# Side-chain changes in a nanobody directed at a SiaC family protein

The target is a SiaC family regulatory phosphoprotein domain-containing protein from Pseudomonadota.

Target sequence: MDNLYIAATTTSPEIDFQFDQNVLTFRGESYPENAAAFYAPVIEQLRAYLASCRDVVITVEVTLTYFNSSSTKMLFSVFDALDQAASAGNQVLVRWFRDAEDETILEFGEELQADFTAIQFTDCPVAT

Starting nanobody, numbered sequentially along the chain: QVQLVESGGGLVQAGGSLRLSCAASGNISNITFMGWYRQTPGSQRELVATIDSKGLDGAGNTNYVDSVKGRFTISGDNAKNTVYLQMSSLKPEDTAVYYCNLAAYSLRELRPTYYWGQGTQVTVSS

The two are predicted to dock like this:
């Protein structure tokens, strides 16, 4: 299955899914005009990849410095797919990179961690 | 450039204990987490434990794979740039090469840099 790359725009993040290396990356800010339109193909490809995974270690790096409420709905769908893959016997390692002072991003990460218990979630505060 | 040096591996009887150390040297800034991974022949490296940068001061979070919870403890010493893995109640299935890992990150560049040690063998005899 081919890797997925979507370049960042002013309103949408960079998506860099290196499926051949089992490394999935989200970078930037997320407030696209239509979150479902942006994320639907991302989630579709993610689910297809995860369905092919058997006993693999998957690394997910997330550095989203801002995201709006419609993006949070899509992120829950992303993490649900990851959690299902983790429950199926893969080791899913999520690295949640954020400004150490950003309490809003911290709190959303805590919500994800509480809802999706099969993934191995690491909060990664970064000093500026 | 950064180097990670693991120590403390060796041969131990089942039920025994070992303490692994990982010393980081070089010009290191913006450490976000350190951790331990392990690998057996024919398998991918699997996560064992992580400690975030706040945990190196005792205020942050640790995470463990389920198979080691209650038996292994990760801790840090910021003054020495060192992370430890205290391993207790060791089982033959804990036999593996243990690797130290460190992530450093810049929000300006939005990219992590990962550093790995060369590994230290742990062998648990029955």
């Amino acid at each position: 299955m081919d890797n997925l790359y979507i370049a960042a725009t002013t309103t949408s993040p960079e998506i860099d899914f290196q499926f051949d290396q089992n490394v999935l990356t989200f970078r930037g800010e997320s407030y696209p005009e239509n979150a479902a339109a942006f994320y639907a193909p991302v989630i579709e490809q993610l689910r297809a990849y995860l369905a092919s995974c058997r006993d693999v270690v998957i690394t997910v790096e997330v550095t989203l410095t801002y995201f709006n409420s419609s993006s949070t709905k899509m992120l829950f769908s992303v993490f649900d797919a990851l959690d299902q893959a983790a429950s199926a016997g893969n080791q899913v390692l999520v690295r949640w990179f954020r400004d150490a002072e950003d309490e809003t991003i911290l709190e959303f990460g805590e919500e994800l961690q509480a809802d999706f218990t099969a993934i191995q979630f690491t909060d990664c505060p970064v000093a500026t | 450039q950064v180097q990670l040096v693991e120590s403390g591996g060796g041969l131990v009887q089942a039920g025994g204990s070992l303490r692994l150390s990982c010393a980081a040297s070089g010009n290191i800034s913006n450490i976000t987490f350190m951790g331990w991974y392990r690998q057996t022949p024919g398998s991918q490296r699997e996560l064992v434990a992580t400690i975030d940068s706040k945990g190196l001061d005792g205020a942050g979070n640790t995470n463990y794979v389920d198979s080691v919870k209650g038996r292994f403890t990760i801790s840090g010493d910021n003054a020495k740039n060192t992370v430890y893995l205290q391993m207790s109640s060791l089982k033959p299935e804990d036999t593996a090469v243990y690797y130290c890992n460190l992530a450093a990150y810049s929000l300006r560049e939005l990219r992590p840099t990962y550093y790995w040690g060369q590994g230290t063998q742990v062998t648990v005899s029955s």

All structures and outcomes described here are computed predictions about the interface, and none is an experimental measurement.

## CDR3 and CDR1 near target V126

The first trial combines A103T and Y105F in the binder's CDR3, and the variant is predicted to be a stronger binder than the starting design. F105 lacks the tyrosine hydroxyl but still lies against target T63, F97 and V126, a largely nonpolar patch suited to a phenyl ring. T103 grazes target R95, whereas the alanine has no consistent partner.

The binder also shifts: its framework Q44 moves its hydrogen bond from the backbone of target V57 to that of D20, and its Y37 loses a hydrogen bond to target R95. The gain cannot be assigned to either change alone. Both are carried forward in the incumbent, the best design so far.

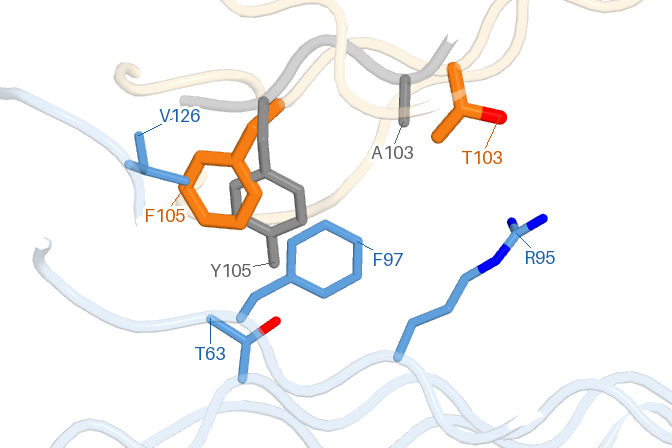
Y105F and A103T beside target T63, R95, F97 and V126, with old side chains in gray, new ones in orange and target residues in blue. Throughout, dashed lines are the polar contacts of just the one model drawn; the description keeps to bonds found in a majority of the models.

With N30L in CDR1, predicted binding falls far below that of the incumbent. The asparagine only brushes target V126 and A127, yet the leucine variant cannot be placed on the target with any confidence. Such light contacts do not explain the loss, although the asparagine may help to shape its own loop. N30 is retained.

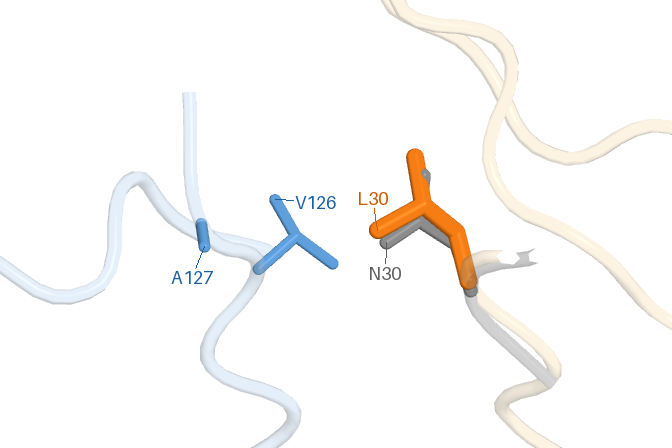
N30L near target V126 and A127.

## CDR3 opposite target E61 and F97

According to the prediction, the CDR3 variant Y114H binds the target far better than the incumbent. Tyrosine and histidine both rest against target E61, a strand residue, and both form a hydrogen bond with it, so the contacts alone do not account for the difference. The smaller imidazole may fit more comfortably beside the carboxylate, and it would complement the charge if protonated. H114 joins the incumbent.

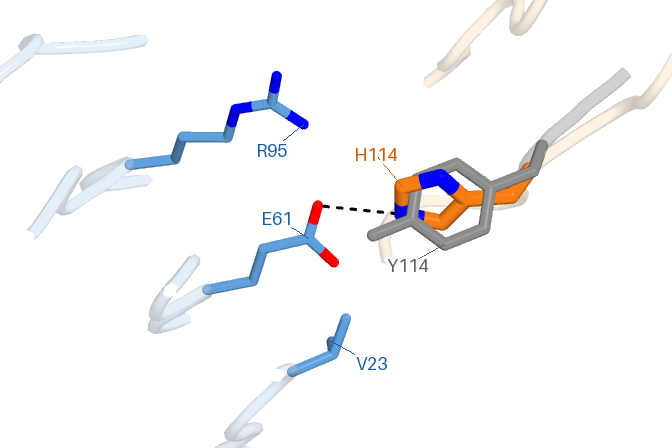
Y114H with target V23, E61 and R95.

The next change, F105P in CDR3, counts as a large setback for predicted binding. Phenylalanine spans target T63, F97 and V126, whereas proline reaches only V126. Elsewhere, binder E109 loses its backbone hydrogen bond to target R27, and binder D66 leaves target Q91 and approaches the similarly charged D55. Loss of the aromatic surface is a plausible cause, perhaps compounded by the constraint proline places on the backbone. The change is discarded.

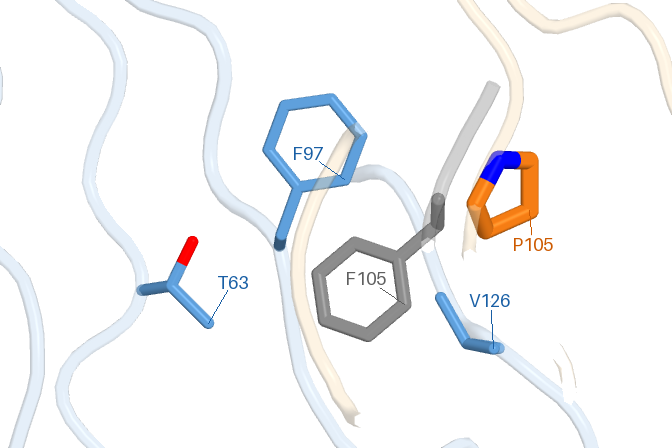
F105P with target T63, F97 and V126.

As a variant of the incumbent, F105L is predicted to be a much weaker binder. Leucine preserves nonpolar contact with target F97 and V126 but not with T63, and new contacts elsewhere, including binder F33 against target F97, do not compensate. Taken with the proline result, this suggests that the position needs the reach and flat face of an aromatic ring as well as hydrophobicity. F105 stays.

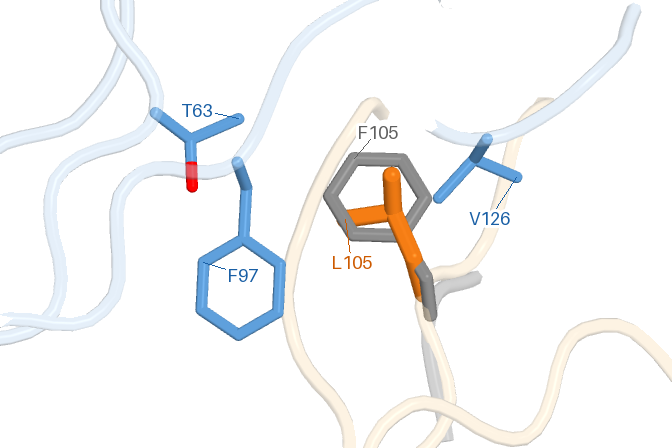
F105L beside target T63, F97 and V126.

With H114M in CDR3, modelled binding drops sharply relative to the incumbent. The hydrogen bond to target E61 disappears, and methionine makes only glancing contact with E61 and R95. Its side chain has no hydrogen-bond donor, which probably makes it a poor partner for the carboxylate. The histidine is kept.

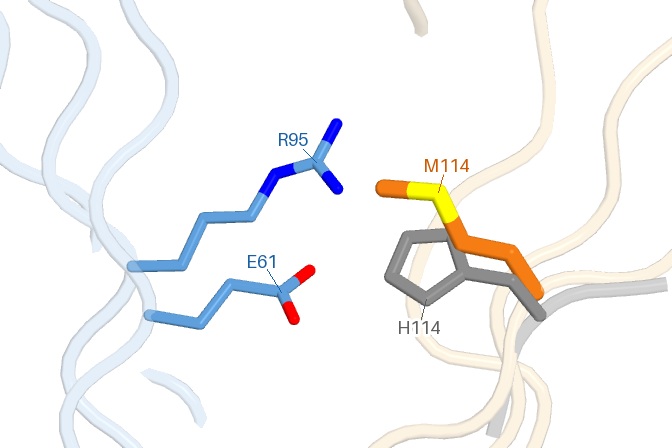
H114M near target E61 and R95.

## The target's C-terminal end and charged strand residues

According to the prediction, the CDR3 variant L107V binds better than the incumbent. Leucine skims V126, A127 and T128 at the target's C-terminal end, while the shorter valine skims only A127 and T128. In the framework, binder D66 gains a further hydrogen bond to target Q91. Since local contact does not increase, the benefit may be indirect, arising from how the loop or the whole binder settles. V107 is carried forward.

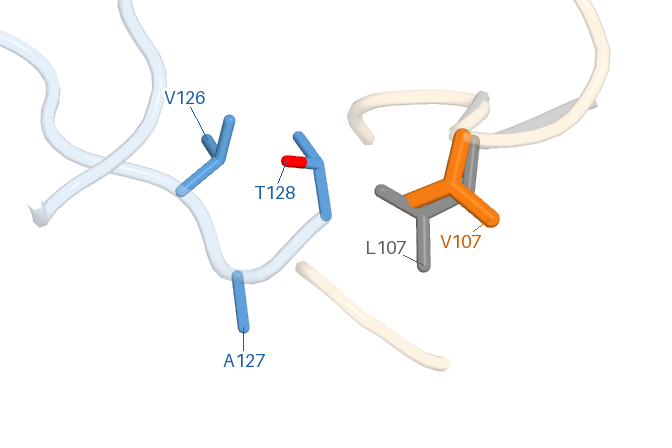
L107V alongside target V126, A127 and T128.

H114E, also in CDR3, amounts to a heavy loss in predicted binding. In place of a hydrogen bond to target E61, it sets a negative charge beside that carboxylate. Binder Q44 also loses its hydrogen bonds to target N22 and the D20 backbone. Repulsion is the likely cause, consistent with a preference at position 114 for a side chain that can donate a hydrogen bond. The incumbent stands.

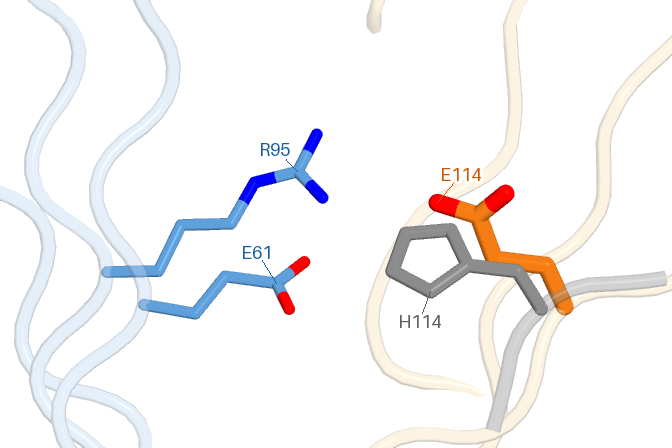
H114E with target E61 and R95.

The variant combining F33Y in CDR1 with V107W in CDR3 is predicted to be a far weaker binder than the incumbent. F33 lies against target R95, T122 and C124; tyrosine adds a hydrogen bond to R95 and exchanges T122 for F97. Tryptophan reaches much further than valine, meeting target R98, D99, V126 and T128 and hydrogen bonding to the A127 backbone.

The binder shifts, however, and its Q44 abandons target D20 and N22 for the V57 backbone. The added local contact may come at the expense of the overall fit, but this trial cannot separate the changes. Neither is kept.

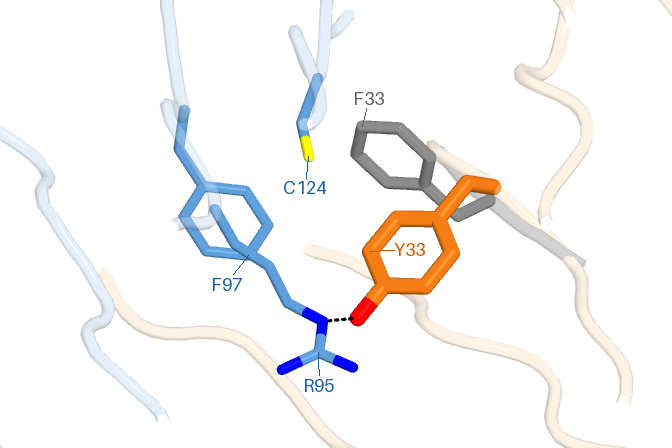
F33Y with target R95, F97 and C124, the old binder superimposed on the new pose.

## The loops facing target R27, R95 and F97

With T103A and E109R together in CDR3, predicted binding is lower than the incumbent's. Returning to alanine removes the threonine's light contact with target E61 and R95. Position 109 hydrogen bonds to target R27 through its backbone, so that bond survives the charge reversal. Either the lost threonine contact or a positive charge near R27 could be responsible, and both changes are set aside.

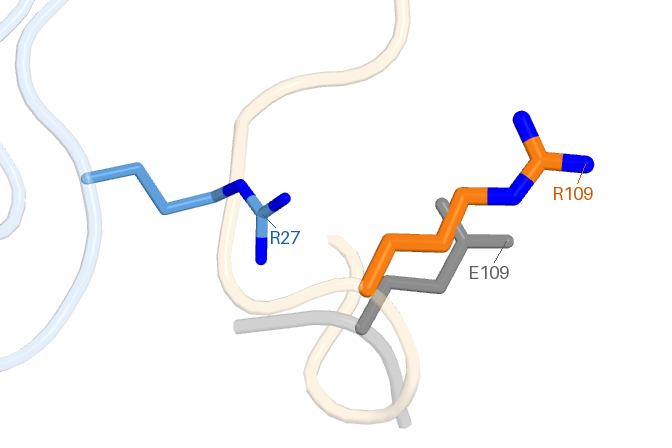
E109R next to target R27.

According to the prediction, the variant carrying T32N in CDR1 and P112N in CDR3 binds far worse than the incumbent. Both positions stay in contact with target F97, while N112 trades the proline's contact with target E61 for a hydrogen bond to T63. Binder R111 gains a salt bridge with target E14, and binder D66 loses a hydrogen bond to target Q91. Polar amides may suit the aromatic F97 poorly, and removing proline may loosen CDR3, but neither effect is isolated here. The pair is rejected.

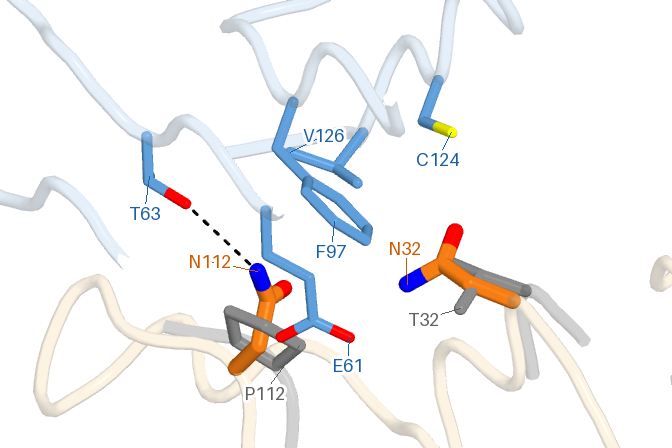
P112N and T32N among target E61, T63, F97, C124 and V126.

F33Y on its own represents a large loss in predicted binding. The tyrosine hydrogen bonds to target R95 but gives up the phenylalanine's contacts with T122 and C124. In the framework, binder N63 and D66 lose hydrogen bonds to target Q120 and Q91, respectively. The added hydroxyl is thus enough to harm the design without V107W, possibly because satisfying it draws the ring out of position. F33 remains.

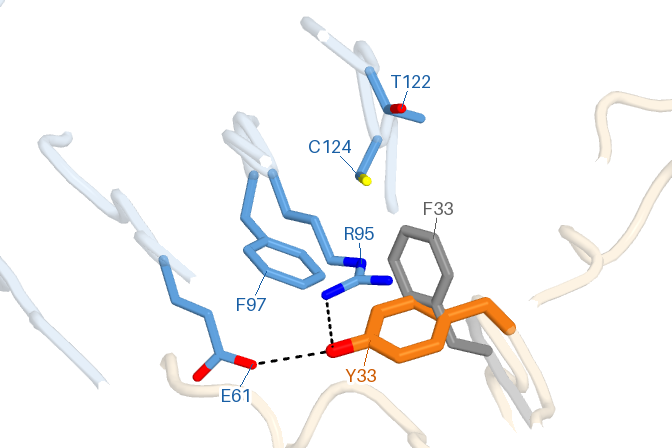
F33Y with target E61, R95, F97, T122 and C124.

As a single change to the incumbent, T32N gives a weaker predicted binder. Either residue touches target F97, while binder T50 gains a hydrogen bond to target R95 and binder D66 sits less closely against target Q91. These contacts offer no clear explanation, though threonine's methyl group may suit the aromatic neighbour better. The loss is smaller than with T32N and P112N together, which suggests that replacing the proline adds a cost. T32 is retained.

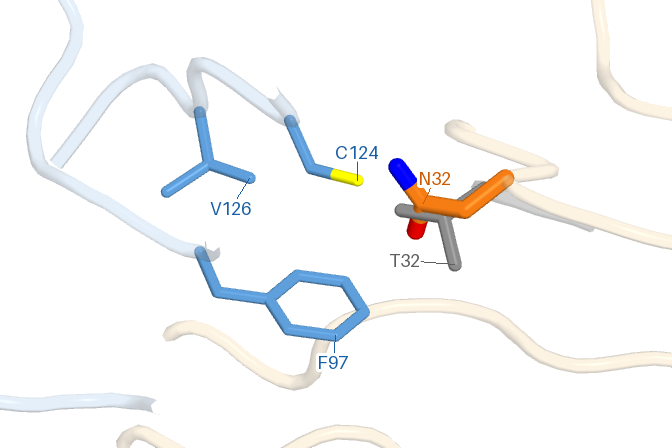
T32N near target F97, C124 and V126.

With F105L and R111Y in CDR3, computed binding falls well below the incumbent's. Leucine again fails to reach target T63. Tyrosine at 111 touches target R27 and T63 and removes the positive charge that arginine holds close to R27, while framework hydrogen bonds to target Q120 and Q91 are lost. Because F105L alone is strongly unfavorable in an earlier incumbent, it may explain this result, and R111Y evidently does not rescue it. Neither change is adopted.

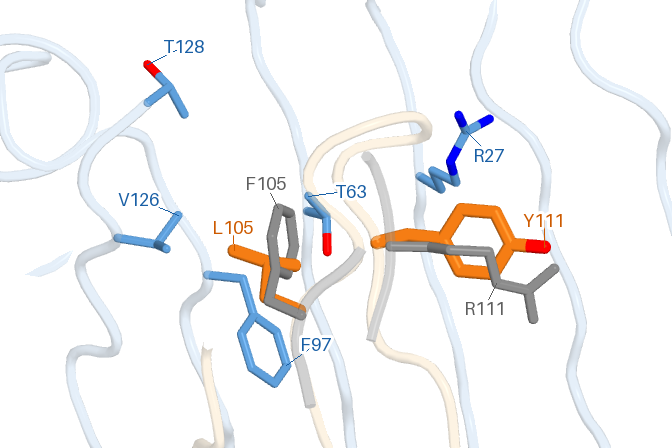
F105L and R111Y with target R27, T63, F97, V126 and T128.

According to the prediction, the CDR3 variant R111G binds about as well as the incumbent. Arginine lies against target R27 despite their like charges, whereas glycine has only marginal contact with R27 and T63. Relief of repulsion may offset the lost contact, or the side chain may simply contribute little. The incumbent is unchanged.

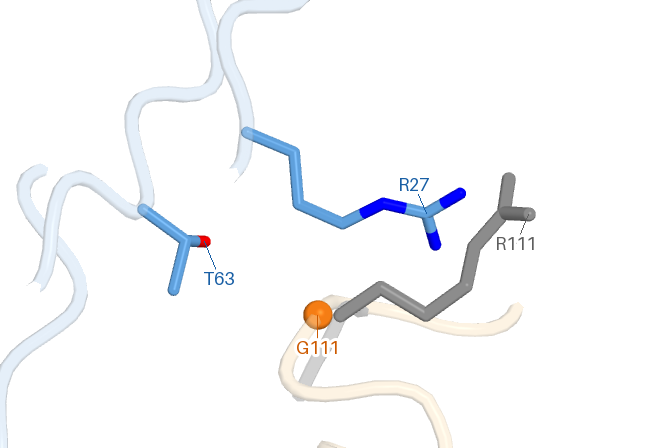
R111G beside target R27 and T63.

## The interface as a whole

The best design overall carries A103T, Y105F, L107V and Y114H, all in CDR3. It is predicted to bind far better than the starting nanobody, and its interface is modelled with confidence.

Final sequence: QVQLVESGGGLVQAGGSLRLSCAASGNISNITFMGWYRQTPGSQRELVATIDSKGLDGAGNTNYVDSVKGRFTISGDNAKNTVYLQMSSLKPEDTAVYYCNLTAFSVRELRPTHYWGQGTQVTVSS

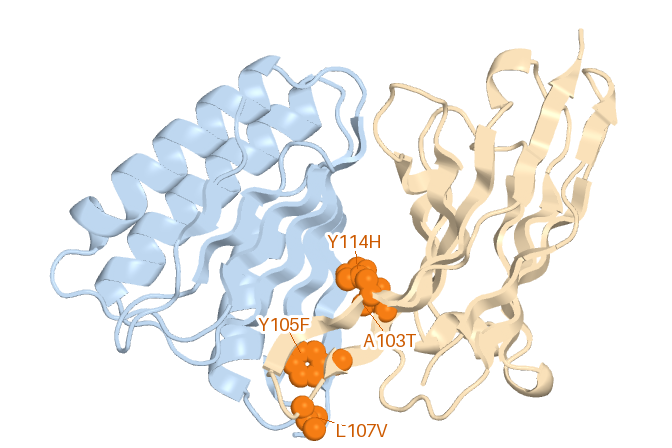
The final complex, with the target in pale blue, the binder in pale orange and side chains that differ from the start as orange spheres.

The predictions favor a binder that covers the target's strands with aromatic rings and offers a compact hydrogen-bond donor to target E61. Histidine is the best residue tried at binder position 114. Phenylalanine is preferred at 105, against target T63, F97 and V126, and at 33, against target R95, T122 and C124. Around these, the models favor keeping binder N30, T32 and probably P112, with valine rather than leucine at 107. Support for T103 comes only from paired changes, and position 111 tolerates glycine.

The binder's framework completes the modelled interface, with Q44 at target D20 and N22, N63 at target Q120, and D66 at target Q91; several unfavorable variants lose some of these hydrogen bonds. The predictions argue against methionine or a negative charge at binder position 114, proline or leucine at 105, a hydroxyl on the ring at 33, leucine at 30 and asparagine at 32.